Student: A glycine sits between two arginines in a loop of our target, a bacterial KTSC domain-containing protein. An antibody Fv faces that loop.

Target: MPVQQIRGSSAIERVAYNPLSRELSVWFSGRRRYIYSDVPAEIYQSLCEAGSAGRFVNSAVRGRFDCRADPPRRRYPD

Starting antibody: VH: DVQLQESGPSLVKPSQTLSLTCSVTGDSITNGRSSWIRKFPGNRLEYMGFVNFEGKTEYNPSLKSRISITRDTSKNQYYLDLNSVTTEDTATYYCANRNLRYWGQGTLVTVSA VL: DIVLTQSPATLSVTPGNSVSLSCRASQSIEFFLHWYQQKSHESPRLLIKYAKTLASGIPSRFSGSGSGTDFTLSINSVETEDFGMYFCQQSYDYIRTFGGGTKLEIK

The two are predicted to dock like this:
């Protein structure tokens, strides 16, 4: 699964896209991964070409594709 | 398979609160948006709002002071509360998830004295 | 508020013929337009997502086209099970909106 490191953006550290599942992964600062479902490959291509990944996600991705996050990190039960 | 099922009363009196439950199987409500939609007599559909994977909500401005959408992740259920109903709230209420890919069968709620 | 206007309100067709249904948005919604079918006493069924992508399990006689403000759902060689209501829906805004619907009925 290809992962692209994002340079010049402190809000987003990396992105990855799985073309078979059509899932776009976005890693934000603080390392929480958001997974956007059923994203057309054209959106991923545009994200990779954007001058600011953070602005692109906020303007072209957020709210338009269903989203989930990685499960919360497990805390020790005791 | 993903299945959604609405439950709650079919008759509500004016000025009361309409309360519905959506029970979800085959998918976790933390995997996306959990939405409520209603269909009025005459086939008009209205998107009411959602609770998202983080528990944040957004509501249709036409309903903003009357609507509350909440969830219980341990039961994999989410809920609609619509306050101060009138006869104009008579509609079939649907829950839906996965960007409106999967819908419940709908439940008719009649608001009548 | 993004308004979706569907036309015609009612479309009568003989099975075997082809039809096109229109959905017009009050502002550009790019390709964030989806089509649903709803038959009597059923919940909506997704047909087309993102203007032109056929949803899983939907027959190829359905197709979608358009972008921006003007969108079309086409049904090639209408079958008797295709009669019912058709709605467009936008996902450009957080709060989705639906068109008023087109009733497809037998001529």

Tutor: All structures and binding changes here are a model's predictions rather than observations. Numbering is sequential along each chain. Antibody residues are labelled heavy or light, and unlabelled ones are the target's.

Student: Light Arg96, in CDR-L3, hydrogen-bonds to the backbone of that glycine, Gly63. What does light Arg96→Asp do?

Tutor: It is computed to be strongly unfavorable, with no reliable pose. Aspartate is short and cannot donate a hydrogen bond, so it probably loses hold of the loop.

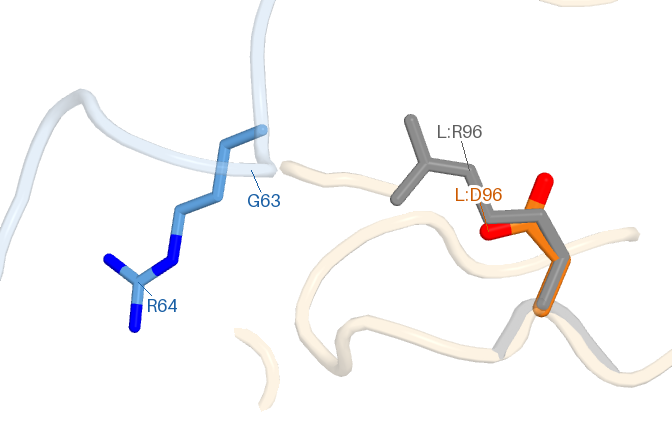
Light Arg96→Asp, overlaid on the earlier pose near Gly63 and Arg64, with the old side chain gray, the new orange and target residues blue. Here and below, any dashes link polar atoms that lie close in one sampled model; a bond that most other predictions lack is treated as absent in the text.

Student: What about heavy Glu54→Asp with light Tyr50→Phe, both in CDR2 loops? The glutamate hydrogen-bonds to Tyr34. The tyrosine bonds to Asp38's backbone and rests against Pro40 and Phe65.

Tutor: This mutant ranks higher and becomes the working design. Heavy Asp54 has no stable partner, while light Phe50 keeps Pro40 and Phe65. Both hydrogen bonds seem dispensable, though the contacts don't explain the gain.

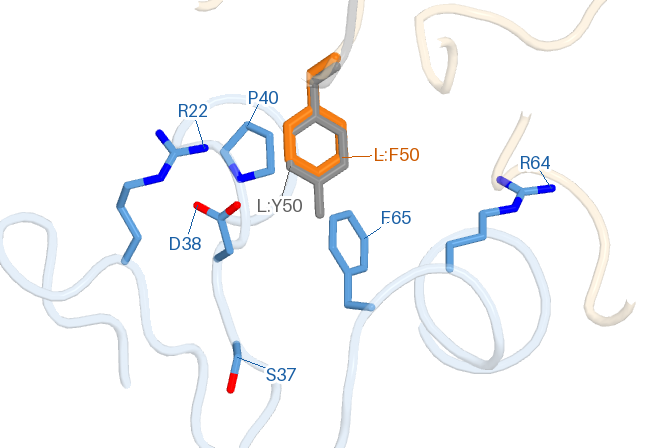
Light Tyr50→Phe near Asp38, Pro40 and Phe65.

Student: Heavy Arg98, in CDR-H3, makes a backbone hydrogen bond to Asp66. And heavy Arg98→Asn?

Tutor: It ranks far lower, and its placement is uncertain. Asparagine could make the same backbone bond, so the arginine's length or charge may be what matters.

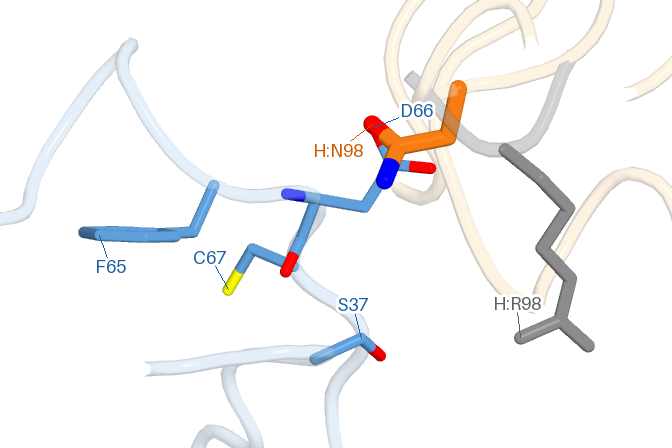
Heavy Arg98→Asn, overlaid on the earlier pose near Phe65 and Asp66.

Student: Take heavy Arg98→Lys there, plus light Tyr94→Lys, whose CDR-L3 ring lies against Arg62 and Gly63.

Tutor: The pair is computed to be favorable, and both carry forward. Heavy Lys98 only grazes Asp66, and light Lys94 touches just Gly63. Keeping a positive charge near Asp66 may explain the tolerance, but neither mutation can be credited alone.

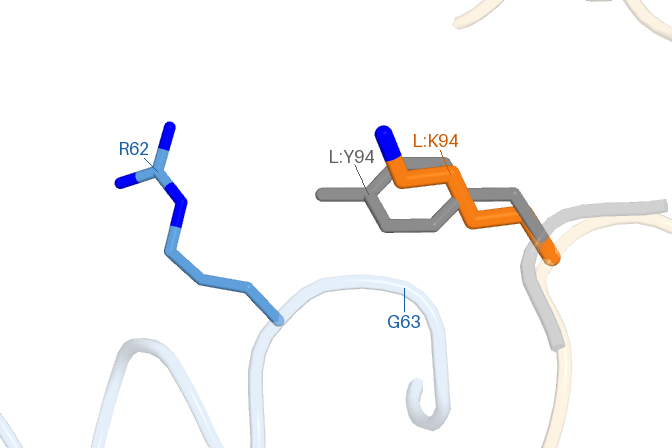
Light Tyr94→Lys beside Arg62 and Gly63.

Student: How does light Phe50→Thr with light Lys94→His fare? That changes the residue on Pro40 and Phe65 and the one on Gly63.

Tutor: It ranks far lower, without a dependable pose. Threonine probably covers too little of that hydrophobic patch, though the histidine could share the blame.

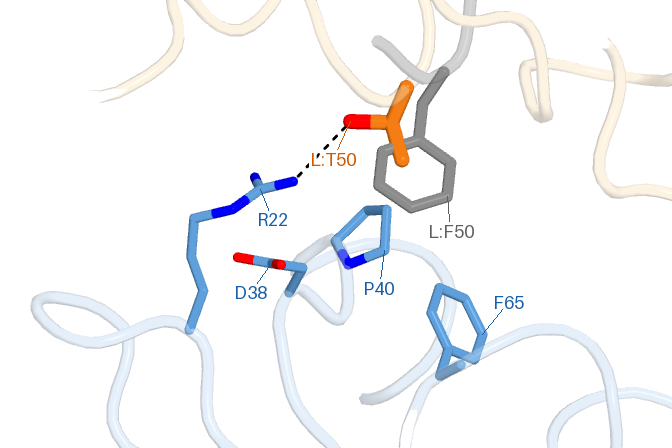
Light Phe50→Thr near Pro40 and Phe65.

Student: Heavy Phe53, in CDR-H2, lies against Tyr34, Cys67, Arg68 and Ala69. What happens with heavy Phe53→Tyr?

Tutor: The mutation is computed to be strongly unfavorable. All four contacts persist, so they don't explain it. Perhaps the hydroxyl gives up water without finding a partner.

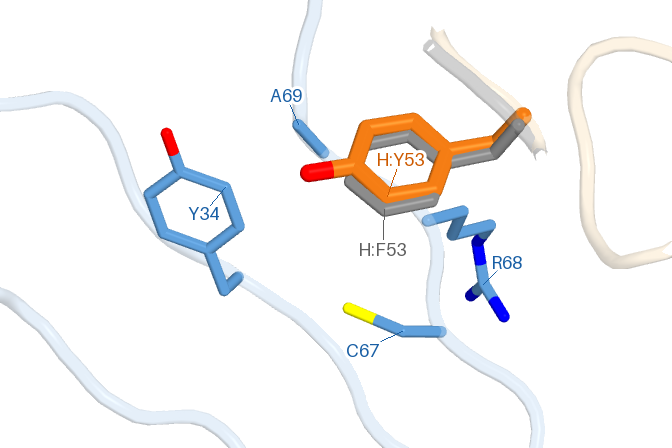
Heavy Phe53→Tyr among Tyr34, Cys67, Arg68 and Ala69.

Student: And light Phe50→Leu alone, at the Pro40 and Phe65 patch?

Tutor: That ranks far lower, with no convincing pose. Hydrophobicity alone seems insufficient. A flat aromatic ring probably fits against proline and phenylalanine better than a branched chain does.

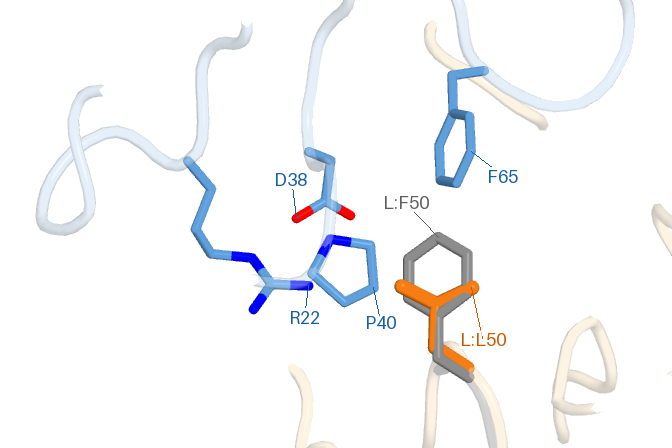
Light Phe50→Leu, overlaid on the earlier pose near Pro40 and Phe65.

Student: Consider light Phe31→Met with light Lys49→His. The CDR-L1 phenylalanine touches Pro40 and Ile43. The framework lysine forms a salt bridge with Asp38, though it is near Arg22's like charge.

Tutor: The mutant ranks lower. Light Met31 keeps both contacts and adds Glu42, while light His49 hydrogen-bonds to Asp38. Losing the salt bridge or the ring could account for the drop.

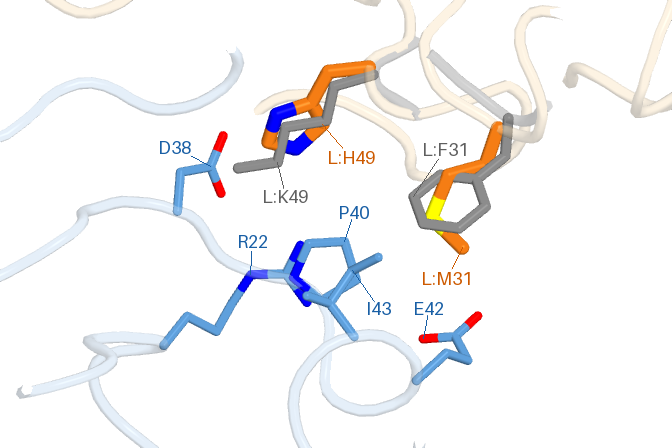
Light Phe31→Met and light Lys49→His near Asp38, Pro40, Glu42 and Ile43.

Student: What of light Phe32→Leu with light Phe50→Val? The first, in CDR-L1, meets Arg64 and Phe65, and the second Pro40 and Phe65.

Tutor: Together they are computed to be strongly unfavorable, and the pose becomes doubtful. Phe65 loses two aromatic neighbors at once, a likely cause.

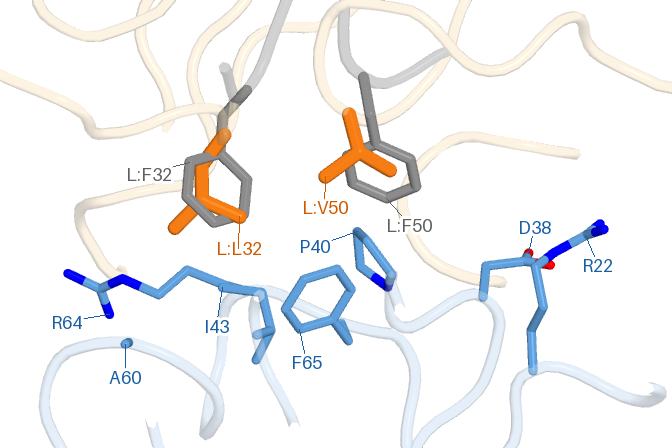
Light Phe32→Leu and light Phe50→Val around Pro40, Arg64 and Phe65.

Student: Heavy Arg33, in CDR-H1, hydrogen-bonds to Gly63's backbone and uses its own backbone to bond with Asp66. What about heavy Arg33→Leu?

Tutor: It ranks higher and joins the working design. Leucine nestles against Gly63 and keeps the Asp66 bond. The pose shifts: heavy Gly32 bonds backbone to backbone with Cys67, heavy Thr30 reaches Tyr76, and heavy Phe50 meets Gly63. Meanwhile heavy Phe53 leaves Arg68 and Ala69, and light Tyr92 stops packing against Arg64. Glycine's exposed backbone may welcome a nonpolar cover, and removing a positive charge near two target arginines could help.

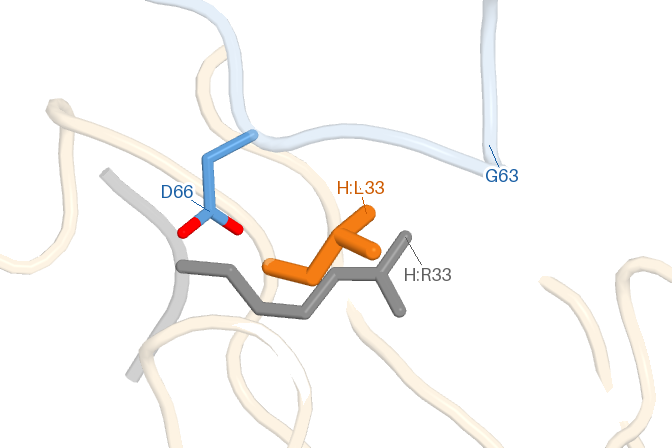
Heavy Arg33→Leu beside Gly63 and Asp66.

Student: Light Arg96 now bonds to the backbones of both Gly63 and Arg64. Suppose we pair light Arg96→Ser with light Phe50→Val, on Pro40 and Phe65.

Tutor: That mutant ranks far lower and has no trustworthy pose. Serine is probably too short to reach the loop and valine too small for the patch, so either could be responsible.

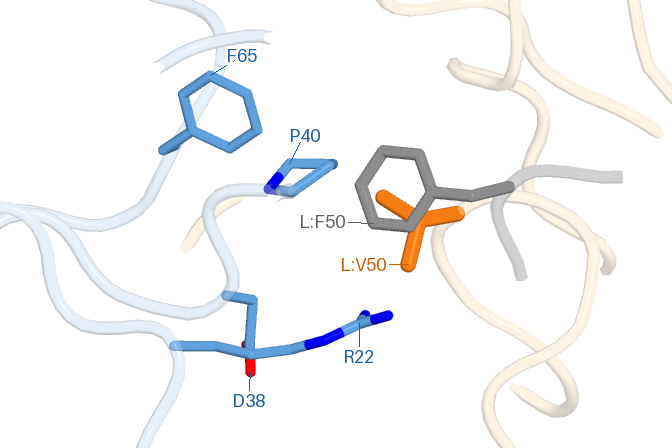
Light Phe50→Val near Pro40 and Phe65.

Student: Heavy Phe53 currently touches Tyr34, Cys67 and Tyr76, and light Lys94 touches Gly63. How about heavy Phe53→Tyr with light Lys94→Arg?

Tutor: The combination is computed to be unfavorable. Light Arg94 keeps Gly63 and adds a bond to Asn58's backbone, but heavy Tyr53 loses Tyr76. Given its earlier showing alone, the tyrosine is the likelier cause.

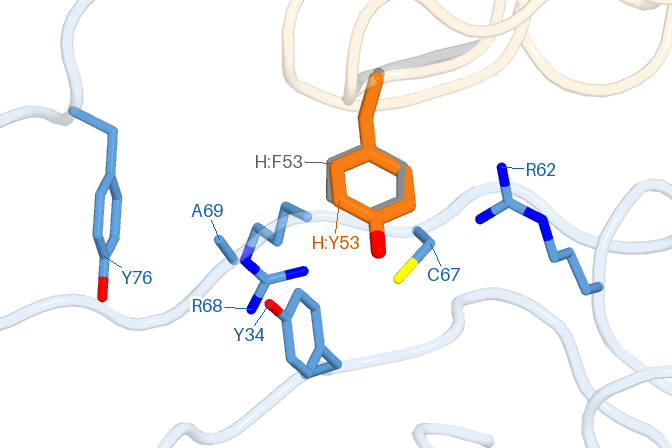
Heavy Phe53→Tyr near Tyr34, Cys67 and Tyr76.

Student: Light Phe31 lies on Pro40, Glu42 and Ile43. What if light Phe31→Arg accompanies light Phe50→Met, at Pro40 and Phe65?

Tutor: It ranks lower. Light Arg31 forms a salt bridge with Glu42, but light Met50 merely brushes Pro40. The heavy chain also loses Tyr76 and Pro77. The new charge pair apparently cannot repay the lost packing.

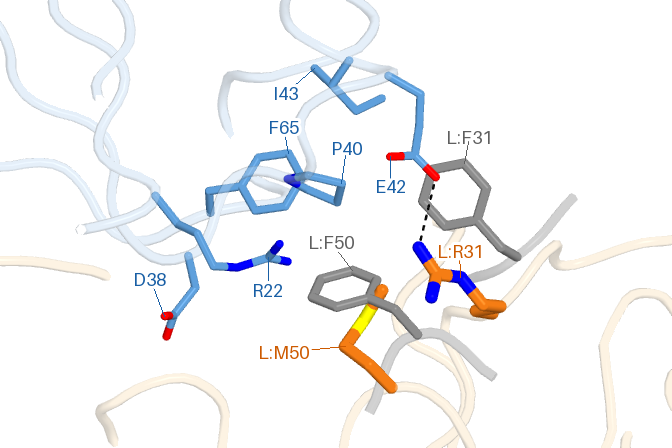
Light Phe31→Arg and light Phe50→Met near Pro40, Glu42, Ile43 and Phe65.

Student: And heavy Phe50→Trp with light Arg96→Gln? That CDR-H2 ring covers Gly63, while the arginine holds the Gly63 and Arg64 backbone.

Tutor: The result is computed to be strongly unfavorable, with no settled pose. Glutamine lacks arginine's reach and charge, and tryptophan may crowd the glycine. Their effects can't be separated.

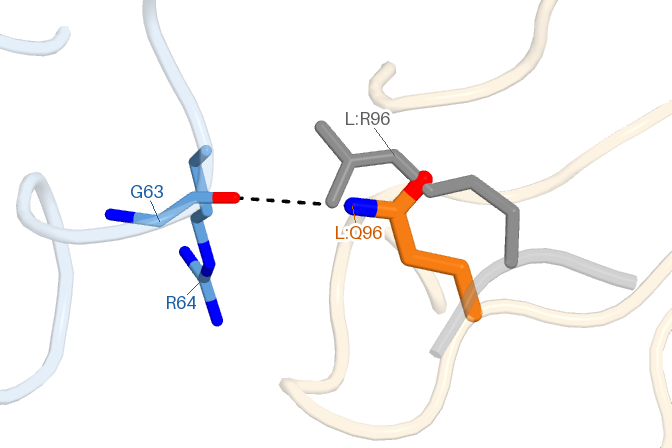
Light Arg96→Gln near Gly63 and Arg64.

Student: What comes of light Phe50→Tyr, on Pro40 and Phe65, with light Tyr92→Trp, whose CDR-L3 backbone bonds to Arg64?

Tutor: The mutant ranks about level, so the working design stays. Light Tyr50 keeps both contacts, and light Trp92 keeps the bond while leaning on Arg64. Both positions remain aromatic, which may be why little changes.

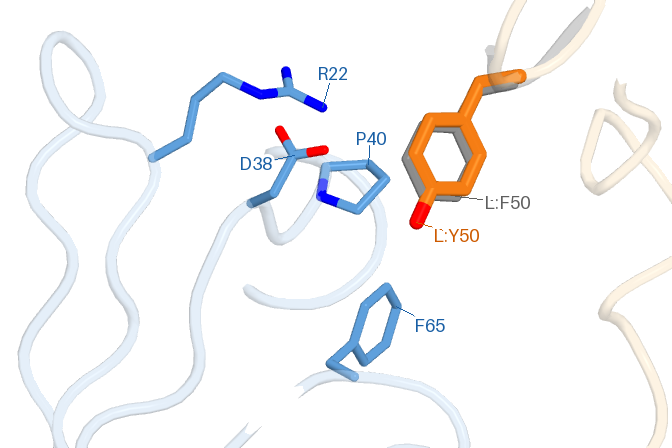
Light Phe50→Tyr against Pro40 and Phe65.

Student: Heavy Asn52, in CDR-H2, only skims Arg62 and Gly63. What does heavy Asn52→Asp bring?

Tutor: It ranks far lower. The aspartate still skims both, forming no salt bridge. Heavy Asn99 gains a backbone bond to Asp66, but heavy Thr30 and heavy Phe53 lose Tyr76, and heavy Arg71 loses Pro77. The new charge may unsettle the CDR, though its own contacts don't show why.

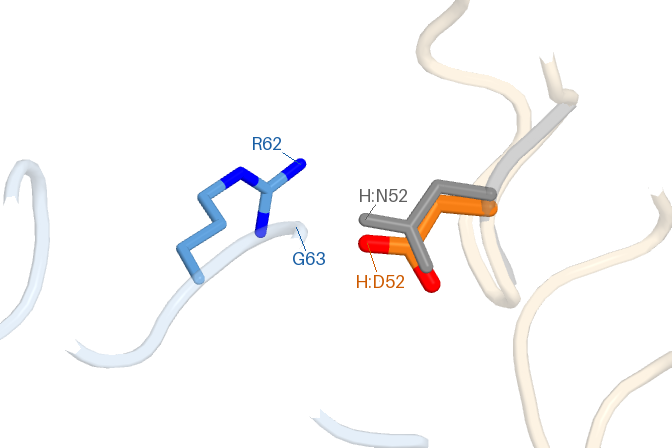
Heavy Asn52→Asp near Arg62 and Gly63.

Student: Heavy Asp54 now forms a salt bridge with Arg62. Take heavy Asp54→Val with light Arg96→Asp, at the Gly63 and Arg64 backbone.

Tutor: This is computed to be strongly unfavorable, leaving no credible pose. The light mutation did that alone earlier, so we learn little about the valine.

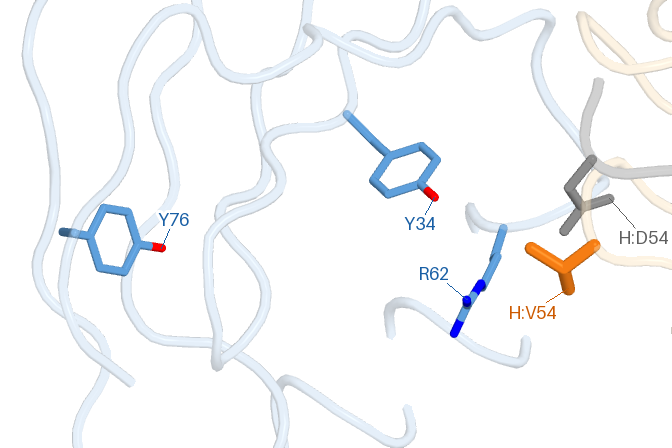
Heavy Asp54→Val near Tyr34, Arg62 and Tyr76.

Student: What about heavy Asp54→Asn, at that salt bridge, with heavy Asn99→Lys, where CDR-H3 hydrogen-bonds to Arg64's backbone?

Tutor: The pair ranks far lower, and the pose is unresolved. Removing an acid and adding a base beside an arginine-rich loop plausibly disrupts both contacts, but neither mutation is isolated.

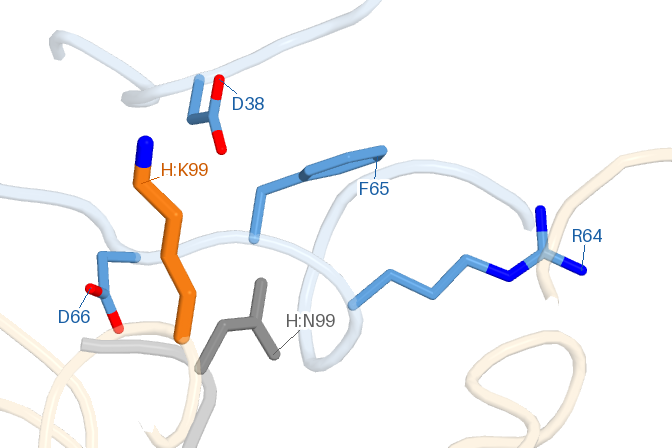
Heavy Asn99→Lys, overlaid on the earlier pose near Arg64, Phe65 and Asp66.

Student: Which design is best overall?

Tutor: The one carrying heavy Arg33→Leu, heavy Glu54→Asp, heavy Arg98→Lys, light Tyr50→Phe and light Tyr94→Lys. It ranks far higher than the start, with a confidently predicted interface.

Final antibody: VH: DVQLQESGPSLVKPSQTLSLTCSVTGDSITNGLSSWIRKFPGNRLEYMGFVNFDGKTEYNPSLKSRISITRDTSKNQYYLDLNSVTTEDTATYYCANKNLRYWGQGTLVTVSA VL: DIVLTQSPATLSVTPGNSVSLSCRASQSIEFFLHWYQQKSHESPRLLIKFAKTLASGIPSRFSGSGSGTDFTLSINSVETEDFGMYFCQQSYDKIRTFGGGTKLEIK

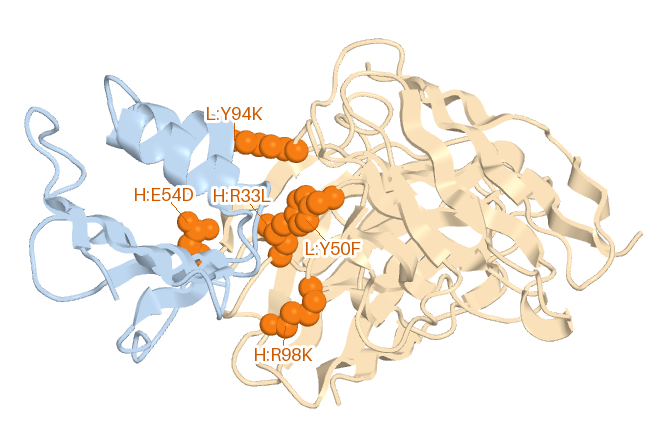
The whole final complex, with the target pale blue, the antibody pale orange and side chains that differ from the start as orange spheres.

Student: So what does this target want from a binder?

Tutor: The predictions favor gripping the backbone around Gly63 with light Arg96 and heavy Asn99, while heavy Leu33 and heavy Phe50 cover the glycine. They favor an aromatic ring at light 50 against Pro40 and Phe65, and phenylalanine at heavy 53 against Tyr34, Cys67 and Tyr76.

With less certainty, since they changed only in pairs, they favor keeping light Phe31 and light Phe32 on the hydrophobic patch, light Lys49 opposite Asp38, and heavy Asp54 opposite Arg62. Heavy 98 appears to need a long, positive side chain.

They argue against nonaromatic residues at light 50, replacing light Arg96, a hydroxyl at heavy 53 and an acid at heavy 52. An added salt bridge or hydrogen bond is no assurance of better predicted binding when packing is lost elsewhere.